# Antibody Fv mutations against 5-hydroxyisourate hydrolase

Target, mammalian 5-hydroxyisourate hydrolase: MESKSSPLTTHVLDTASGLPAQGLCLRLSRLEDLTQQWTELRKSYTDPDGRCPGLLTAGQMKPGIYKLSFDTEAYWMKRGQESFYPYVEVVFTIAKETQKFHVPLLLSPWSYTTYRGS

Starting Fv, with heavy (HC) and light (LC) chains each numbered sequentially: VH: EVQLVQSGAEVKKPGESLKISCKGSGYDFAIHFLGWVRQMPGKGLEWMGDIFPLVSFTTYSEKFKVQVTISADKSISTAYLQWSSLKASDTAMYYCARGLDDDGDGFTTQLGYWGQGTLVTVSS VL: DIVMTQTPLSLSVTPGQPASISCRSSQSLSEESAKRYLHWYLQKPGQSPQLLIYKLSNRASGVPDRFSGSGSGTDFTLKISRVEAEDVGVYYCSQSKHLRTTFGQGTKVEIK

A model of the two together, with the target as the first chain:
């Protein structure tokens, strides 16, 4: 069961089309305390349902500051659409390694909304 | 616990407007899709559409797209299904429903929570 | 939209005997899609629908283990190993891929 081993998930909806955002490139990074630099943990693409299985496995998660970086300009360019944002980043804190987090994104060319899922 | 409580039964005439409601409690109403399902007398279930209340994003079945309006008022945790001009063929039971949300995105559609239904009867 | 077609539409079962309901989708679902978006509901007489099986094979809370779901591709099956009087009602399969839900026509299960 792929979803049960993933402590961090996302789901992207393209609100201009009303469909899941397929083929959106995203990167997960963790902030290194000592260097204050981002270390990329995963690069992936959303599937036809707008999801990204396997972003992080249970053994990879540790407390810290993370970000999801979405290459939204490339996504919109493929669709013939200009976007106000060259990319979208969502920065969040994981306080406990045993918690599960869902970070959804509602995306349009000129706005985006994210919220902490339950 | 998650609860969905719908407004009471309605008896209407063709041409009248109607707005029925579904009040959600026990969860964060704004970040969960809430859907409407029609069941005509003696017939099966038909998904009509849903709404994500935080930004009022709505999705409709093509069948119902121009027949009804789905809306929500986050401040009172209430979703609505509305007709501008009822027809006799709108006679049905209408359910609101919310996903089980075991994925945590509020986007799920495995409908684990159902309202009690609102019977709408449209006759002359 | 993905059309879900159930067979049979009506089923009369002697208590204690098994029952099987088939659901066919108009488009093939990958194993991953079925494990995420294929669900079954039961509507008992006079009641709201209730979730029975979700994500292909998971039983909803309070659902007895005599209910099981399986399938792949376009063919999905709900099985009741021993039908009891409380199992009467209409069973619906559904899919919810792409945030758009479609239901099968329903299968009415009666005791005979």
């Amino acid at each position: 069961m792929e979803s049960k081993s993933s402590p961090l998930t996302t789901h992207v909806l393209d609100t201009a089309s009303g469909l899941p955002a397929q083929g959106l490139c995203l990167r997960l990074s963790r902030l290194e305390d000592l260097t204050q630099q981002w270390t990329e943990l995963r690069k992936s693409y959303t599937d036809p349902d707008g999801r990204c299985p396997g972003l992080l496995t249970a053994g990879q998660m540790k407390p810290g500051i993370y970000k999801l970086s979405f290459d939204t300009e490339a996504y919109w360019m493929k669709r013939g659409q200009e976007s106000f944002y060259p990319y979208v980043e969502v920065v969040f804190t994981i306080a406990k390694e045993t918690q599960k987090f869902h970070v959804p994104l509602l995306l349009s060319p000129w706005s985006y909304t994210t919220y902490r899922g339950s | 616990e998650v609860q969905l409580v719908q407004s009471g039964a309605e008896v209407k005439k063709p041409g009248e407007s109607l707005k029925i409601s579904c009040k959600g409690s026990g969860y964060d109403f704004a970040i969960h899709f809430l859907g409407w399902v029609r069941q005509m007398p003696g017939k099966g279930l038909e998904w009509m559409g849903d709404i994500f209340p935080l930004v009022s994003f709505t999705t409709y079945s093509e069948k119902f797209k121009v027949q009804v309006t789905i809306s929500a008022d986050k401040s009172i945790s209430t979703a609505y299904l509305q007709w501008s001009s009822l027809k006799a063929s709108d006679t049905a039971m209408y359910y609101c429903a919310r996903g089980l949300d075991d994925d945590g995105d509020g986007f799920t559609t495995q409908l684990g929570y159902w309202g009690q239904g609102t019977l709408v009867t449209v006759s002359s | 939209d993905i059309v879900m077609t159930q067979t049979p539409l009506s089923l009369s079962v002697t208590p204690g005997q098994p029952a099987s309901i088939s659901c066919r989708s108009s488009q093939s679902l990958s194993e991953e899609s079925a494990k995420r978006y294929l669900h079954w509901y039961l509507q008992k007489p006079g009641q709201s629908p209730q979730l029975l099986i979700y994500k292909l094979s998971n039983r909803a809370s309070g659902v007895p283990d005599r209910f099981s779901g399986s399938g792949s591709g376009t063919d999905f099956t709900l099985k009741i190993s021993r039908v009891e009087a409380e199992d009467v009602g209409v069973y619906y399969c559904s899919q919810s891929k792409h945030l758009r839900t479609t239901f099968g026509q329903g299968t009415k299960v009666e005791i005979k």

All structures and binding changes here are computational predictions, not experimental observations.

## Design 1: HC F107M, LC H98N

HC Phe107 in CDR-H3 rests against target His11, Leu13 and Leu106, while LC His98 in CDR-L3 grazes target Pro20. The predicted effect of HC F107M with LC H98N is that binding gets stronger, and this design becomes the running best.

HC Met107 keeps the ring's partners and adds target Pro104 and Tyr115, and LC Asn98 settles against target Leu19. Flexible methionine may fit this largely nonpolar patch better, though either mutation could supply the gain.

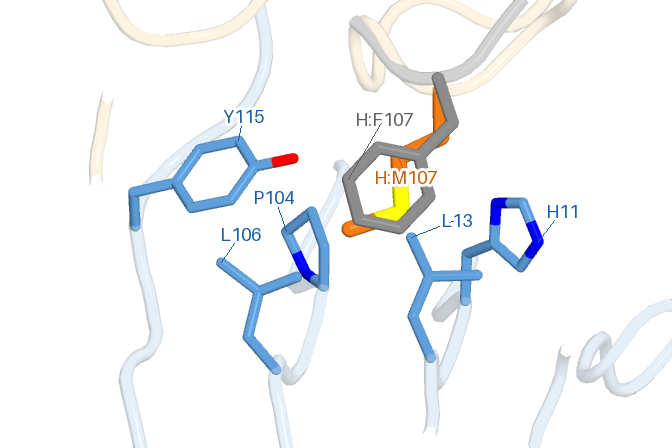
HC F107M, with the old side chain gray, the new one orange, and target His11, Leu13, Pro104, Leu106 and Tyr115 blue. Dashes in these pictures mark polar contacts in a single prediction; only those that persist from model to model count as bonds in the text.

## Design 2: HC L54V, HC G104N, LC N58M

HC Leu54 in CDR-H2 contacts target Thr113 and Tyr115, HC Gly104 shares a backbone hydrogen bond with target Ser118, and LC Asn58 brushes target Glu2. Once this variant is adopted, the Fv is predicted to bind more loosely.

HC Val54 makes only faint contact, LC Met58 has no lasting partner, and HC Asn104 meets target Gly117 and Ser118 without the hydrogen bond. HC Asp103 also loses its salt bridge to target Arg51, so replacing the glycine may distort CDR-H3.

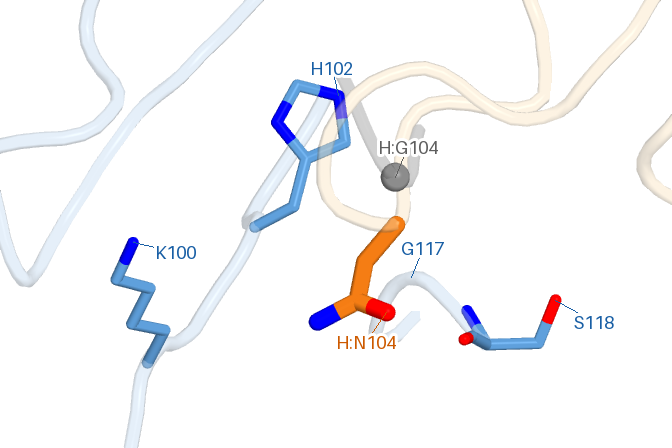
HC G104N with target Lys100, His102, Gly117 and Ser118.

## Design 3: HC V55F

HC Val55 in CDR-H2 sits against target Leu106 and Thr113. Once V55F is made, the Fv is expected to grip the target far more loosely than the running best does.

No reliable bound arrangement emerges. A phenyl ring is probably too large for the space valine fills.

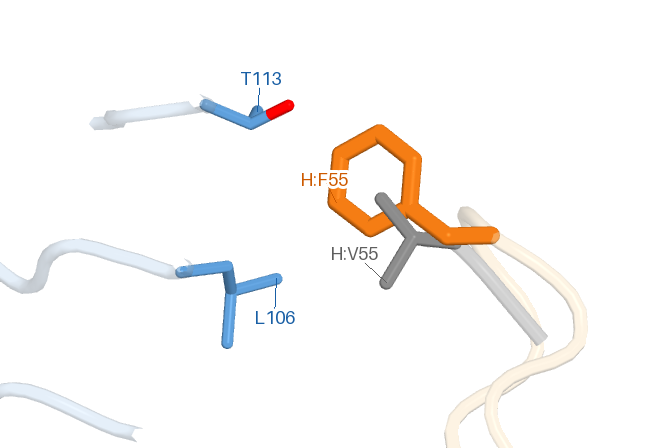
HC V55F with target Leu106 and Thr113.

## Design 4: HC I31L, LC R36S, LC S57Y

HC Ile31 in CDR-H1 touches target Tyr115, LC Arg36 in CDR-L1 forms a salt bridge with target Asp47, and LC Ser57 has no regular partner. Assuming the Fv acquires these mutations, the complex is predicted to be more stable. All three join the running best.

HC Leu31 still meets target Tyr115, while neither new LC residue holds a contact. The contacts do not explain the gain.

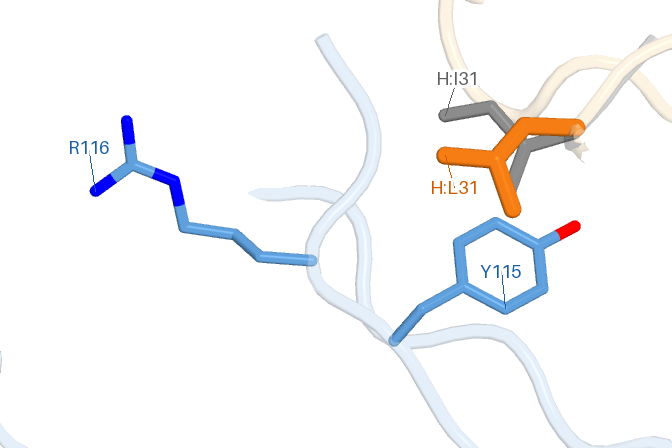
HC I31L with target Tyr115 and Arg116.

## Design 5: HC L54R, HC F57V, LC N98Q

HC Leu54 lies against target Thr113 and Tyr115, HC Phe57 in CDR-H2 covers target Leu13, Thr15 and Gly18, and LC Asn98 touches target Leu19. The computed effect of the three mutations is that binding gets much weaker.

HC Arg54 disengages, HC Val57 retains only target Thr15, and HC Met107 loses target Pro104 and Leu106. LC Gln98 reaches target Pro20 and hydrogen-bonds to the target Pro48 backbone, but new polar contacts apparently cannot replace the lost hydrophobic packing.

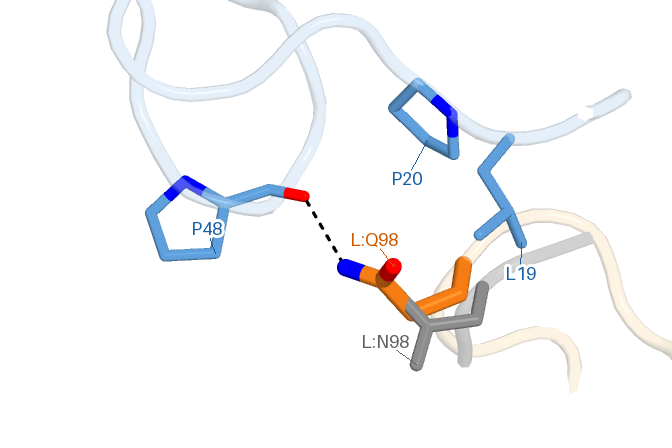
LC N98Q with target Leu19, Pro20 and Pro48.

## Design 6: HC F33Y, HC F57M, HC D103L

HC Phe33 touches target Leu13, and HC Phe57 spans target Leu13, Thr15 and Gly18. HC Asp103 pairs with target Arg51 and has a backbone hydrogen bond with target His102. With this variant adopted, the Fv is predicted to bind far more loosely.

Its placement on the target becomes uncertain. Removing a charge partner while altering two rings around target Leu13 may be too disruptive, but the effects cannot be separated.

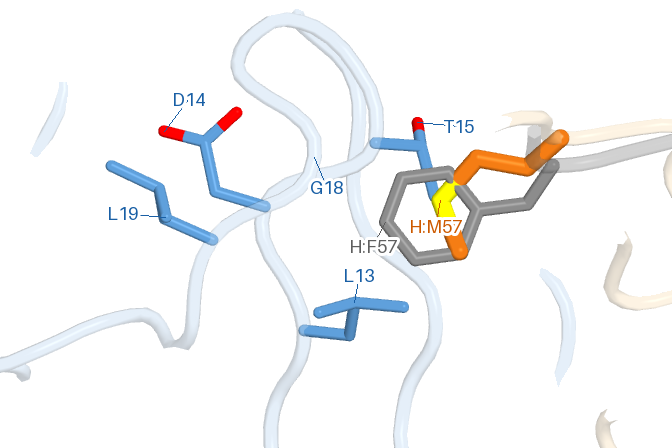
HC F57M with target Leu13, Asp14, Thr15, Gly18 and Leu19.

## Design 7: HC F52D

HC Phe52 in CDR-H2 leans on target Leu106 and Tyr115. Once F52D is made, the modelled grip is far looser than that of the running best.

The model finds no trustworthy binding mode. Burying a carboxylate against these side chains would likely strip away its water without offering a countercharge.

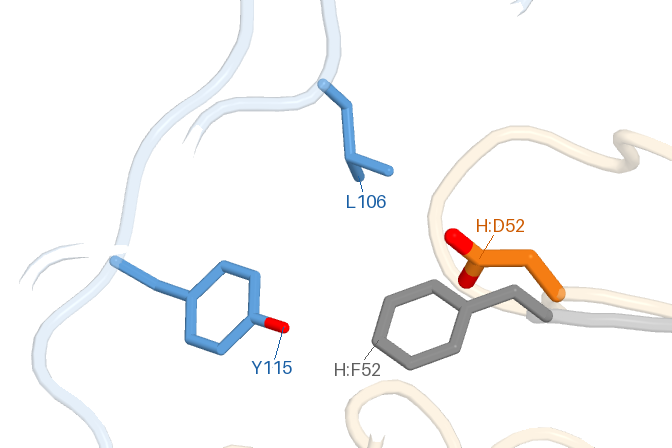
HC F52D laid onto the earlier design's pose, with target Leu106 and Tyr115.

## Design 8: HC F52L

Leucine now replaces the same ring beside target Leu106 and Tyr115. Assuming the Fv acquires F52L, the complex is expected to be much less stable.

HC Leu52 only skims target Leu106, and HC Met107 loses target Pro104, Leu106 and Tyr115. Hydrophobicity alone seems insufficient: the broad ring may both cover the target and support neighbouring packing.

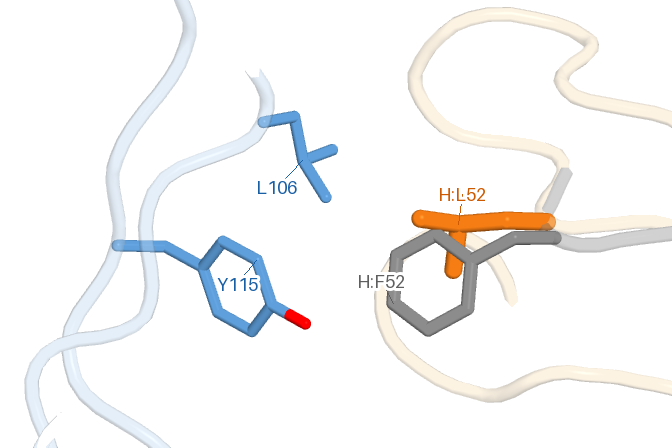
HC F52L with target Leu106 and Tyr115.

## Design 9: HC T59V

HC Thr59 in CDR-H2 has only glancing contact with target Gly18. The predicted effect of T59V is that binding gets much stronger, and the mutation enters the running best.

HC Val59 touches just as lightly, but LC Arg100 gains a hydrogen bond to the target Gly18 backbone. Exchanging a hydroxyl for a methyl preserves the branched shape and may help indirectly, by settling the adjacent CDR-L3.

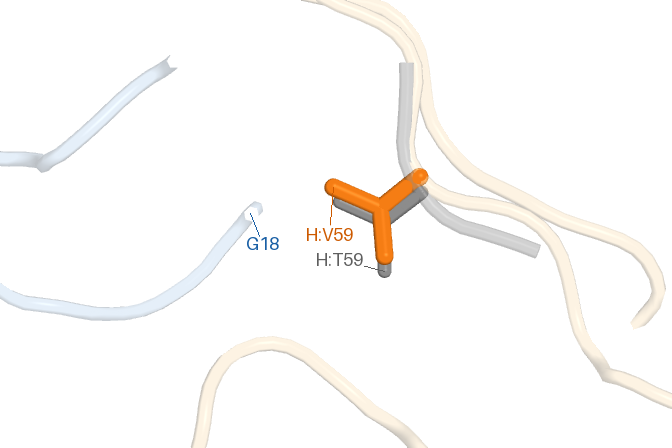
HC T59V with target Gly18.

## Design 10: HC F52V, HC F57N, HC M107V

HC Phe52, Phe57 and Met107 together cover the target patch around Leu13, Leu106 and Tyr115. Once this variant is adopted, the Fv is computed to bind far more loosely.

The complex cannot be modelled with confidence. All three replacements are smaller and one is polar, which probably removes much of the hydrophobic core of the interface.

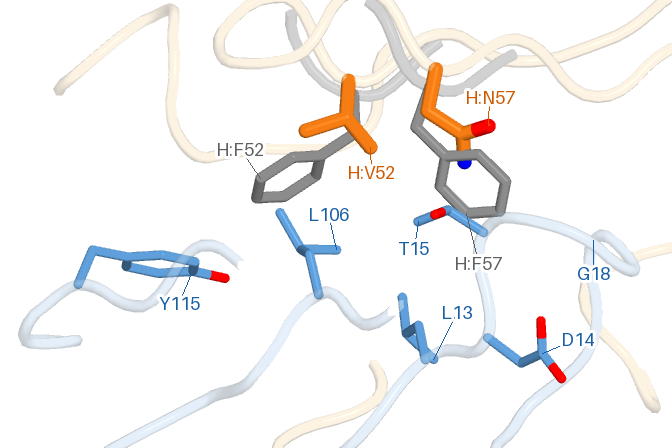
HC F57N and F52V laid onto the earlier design's pose, with target Leu13, Thr15, Gly18, Leu106 and Tyr115.

## Design 11: HC D102R, LC Y37W, LC N98M

HC Asp102 has no persistent target contact, LC Tyr37 in CDR-L1 rests on target Asp49, and LC Asn98 meets target Leu19. Once these mutations are made, the Fv is predicted to grip far more loosely than the running best does.

HC Arg102 finds no partner, LC Trp37 stays on target Asp49, and LC Met98 shifts to target Pro20. HC Asp103 lets go of target Arg51 and His102. The charge reversal may rearrange CDR-H3, though the LC mutations could also be responsible.

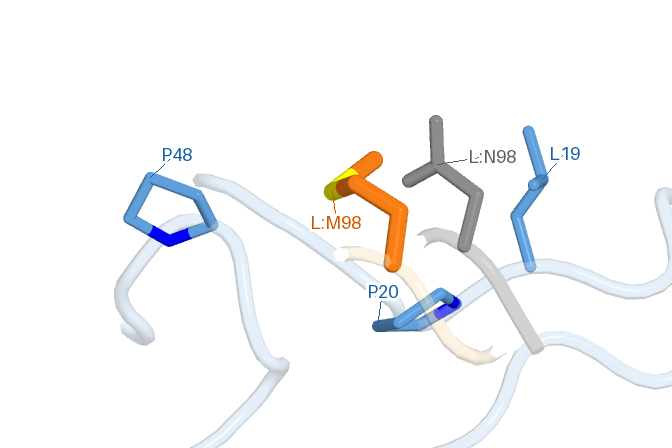
LC N98M with target Leu19, Pro20 and Pro48.

## Design 12: HC F57L, HC D101R

HC Phe57 covers target Leu13, Thr15 and Gly18, while HC Asp101 in CDR-H3 grazes target Ser118. Assuming the Fv acquires both mutations, the complex is predicted to be about as stable as before. Neither is carried forward.

HC Leu57 keeps target Leu13 and Thr15. HC Arg101 lies against target Ser118 and hydrogen-bonds to its backbone, while HC Asp103 loses target Arg51 and His102. Gains and losses may cancel.

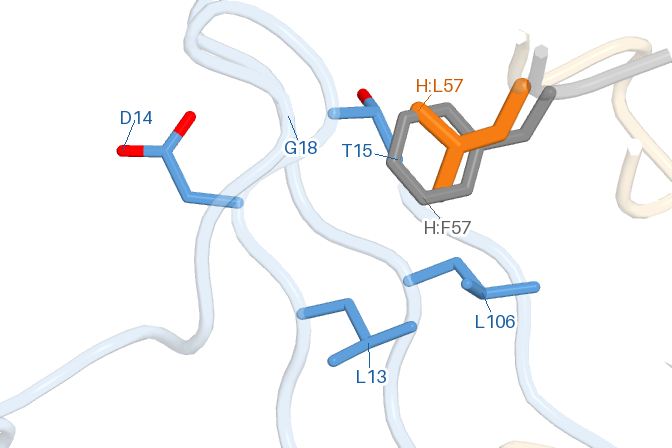
HC F57L with target Leu13, Asp14, Thr15, Gly18 and Leu106.

## Design 13: HC M107N, LC Y37N

HC Met107 nestles among target His11, Leu13, Pro104, Leu106 and Tyr115, and LC Tyr37 touches target Asp49. The expected effect of the two asparagines is that binding gets weaker.

HC Asn107 hydrogen-bonds to target His11 and Tyr115 but gives up the nonpolar partners. LC Asn37 hydrogen-bonds to target Asp49. These bonds probably do not repay the lost packing.

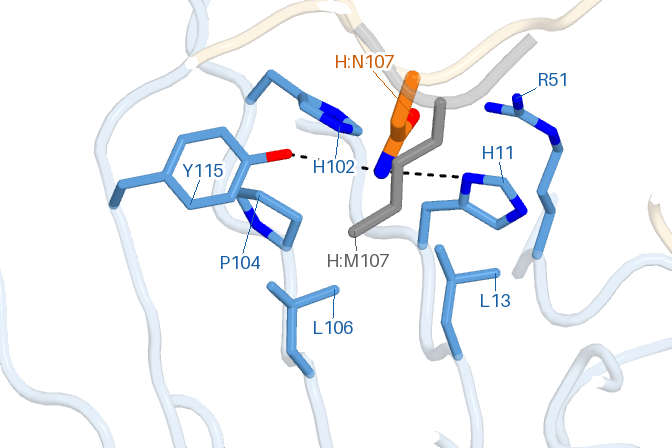
HC M107N with target His11, Leu13, Pro104, Leu106 and Tyr115.

## Design 14: HC F57N, HC D101L, LC N98M

HC Phe57 lies over target Leu13, Thr15 and Gly18, HC Asp101 brushes target Ser118, and LC Asn98 contacts target Leu19. With this variant adopted, the Fv is predicted to bind far more loosely.

There is no dependable structure to inspect. A small polar residue over target Leu13 is a plausible cause, although HC F57N is never tested alone.

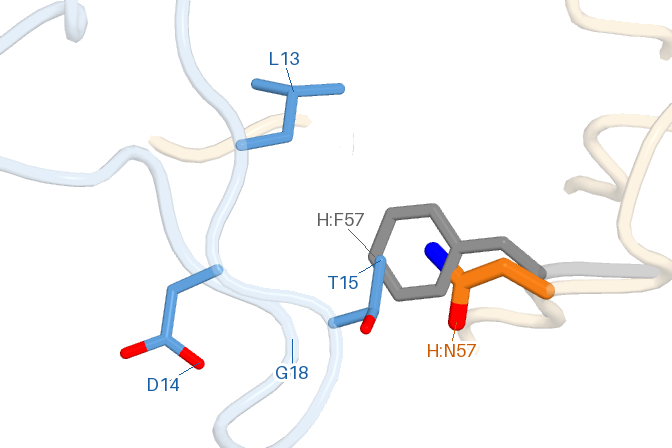
HC F57N laid onto the earlier design's pose, with target Leu13, Asp14, Thr15 and Gly18.

## Design 15: LC Y37F, LC N98Y

LC Tyr37 sits on target Asp49, and LC Asn98 on target Leu19. Once both mutations are made, the Fv is expected to grip more loosely than the running best does.

Both new residues keep the same partners, so the contacts leave the decline unexplained.

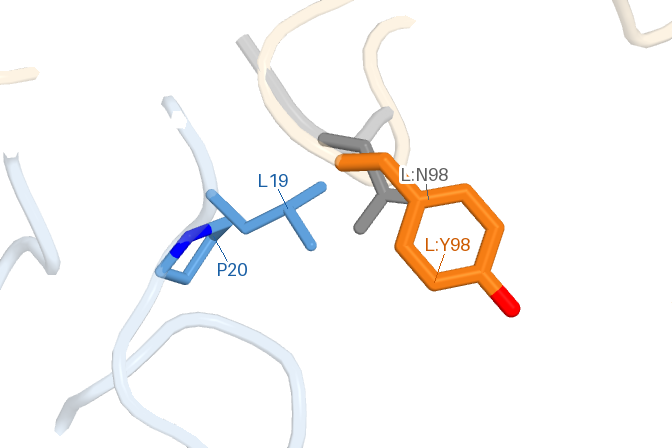
LC N98Y with target Leu19 and Pro20.

## Design 16: HC L31I, HC V59T

These mutations restore the starting residues at HC Leu31, which touches target Tyr115, and HC Val59, which skims target Gly18. Assuming the Fv acquires both, the complex is predicted to be much less stable.

Their own contacts persist, but LC Arg100 loses its hydrogen bond to target Gly18. This mirrors design 9 and supports an indirect role for HC Val59.

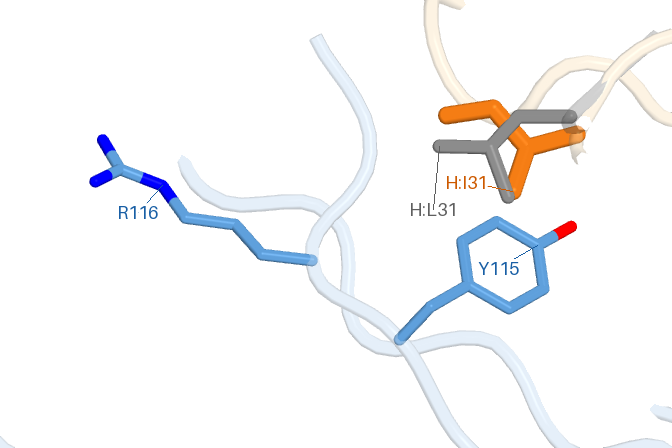
HC L31I with target Tyr115 and Arg116.

## Design 17: HC L31I, HC V59T, HC D101G

The same reversions, beside target Tyr115 and Gly18, come with glycine in place of HC Asp101, which lightly touches target Ser118. The computed effect is that binding gets weaker than in the running best.

HC Ile31 keeps target Tyr115, HC Thr59 and Gly101 hold no contact, and HC Asp103 releases target Arg51 and His102. HC Asp105 picks up target His102, so a more flexible CDR-H3 may partly offset the reversions.

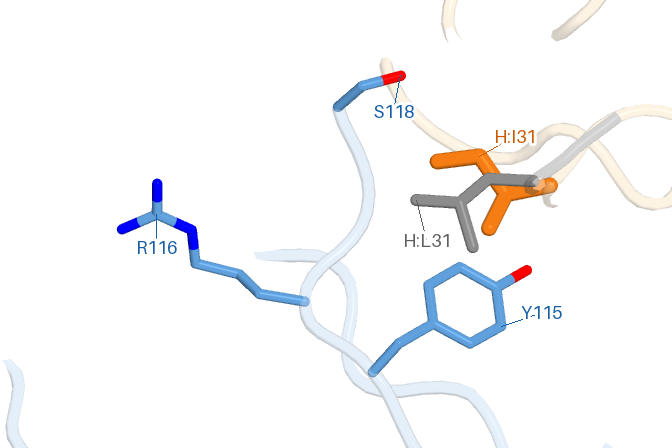
HC L31I with target Tyr115, Arg116 and Ser118.

## Final design and target preferences

The overall best is design 9, carrying HC I31L, T59V and F107M with LC R36S, S57Y and H98N. Its interface is confidently modelled, and it is predicted to bind much more strongly than the starting Fv.

Final sequence: VH: EVQLVQSGAEVKKPGESLKISCKGSGYDFALHFLGWVRQMPGKGLEWMGDIFPLVSFTVYSEKFKVQVTISADKSISTAYLQWSSLKASDTAMYYCARGLDDDGDGMTTQLGYWGQGTLVTVSS VL: DIVMTQTPLSLSVTPGQPASISCRSSQSLSEESAKSYLHWYLQKPGQSPQLLIYKLYNRASGVPDRFSGSGSGTDFTLKISRVEAEDVGVYYCSQSKNLRTTFGQGTKVEIK

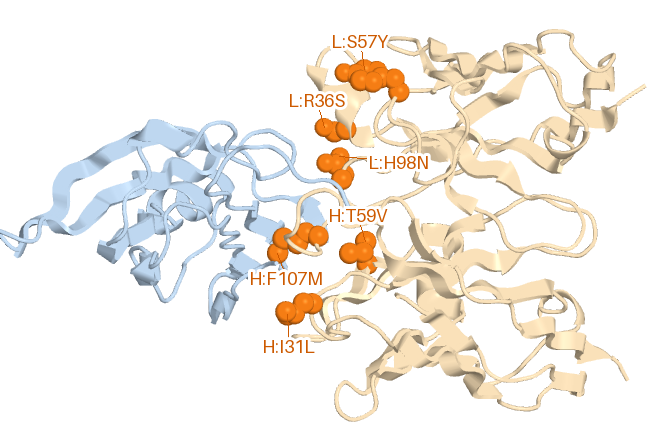
The final complex, with the target pale blue, the Fv pale orange and side chains that differ from the start as orange spheres.

The predictions favor close hydrophobic cover over target Leu13, Leu106 and Tyr115. That means an aromatic ring at HC Phe52, a compact side chain at HC Val55 and a flexible nonpolar one at HC Met107, flanked by HC Leu31, Phe33 and Leu54. HC position 57 suits a large hydrophobe, with leucine tolerated alongside HC D101R. At HC position 59, valine is strongly preferred to threonine despite little direct contact.

Around this core, the favored design places HC Asp103 and Asp105 against target Arg51, although the HC Asp103 bridge appears replaceable. HC Gly104 and LC Arg100 hydrogen-bond to the target backbone, while LC Tyr37 and Asn98 contact target Asp49 and Leu19.

The predictions argue against shrinking or charging HC Phe52 and against a bulky ring at HC position 55. Less directly, the combined mutations discourage replacing HC Gly104, enlarging LC Asn98, or trading nonpolar packing at HC positions 54, 57 and 107 for polar side chains.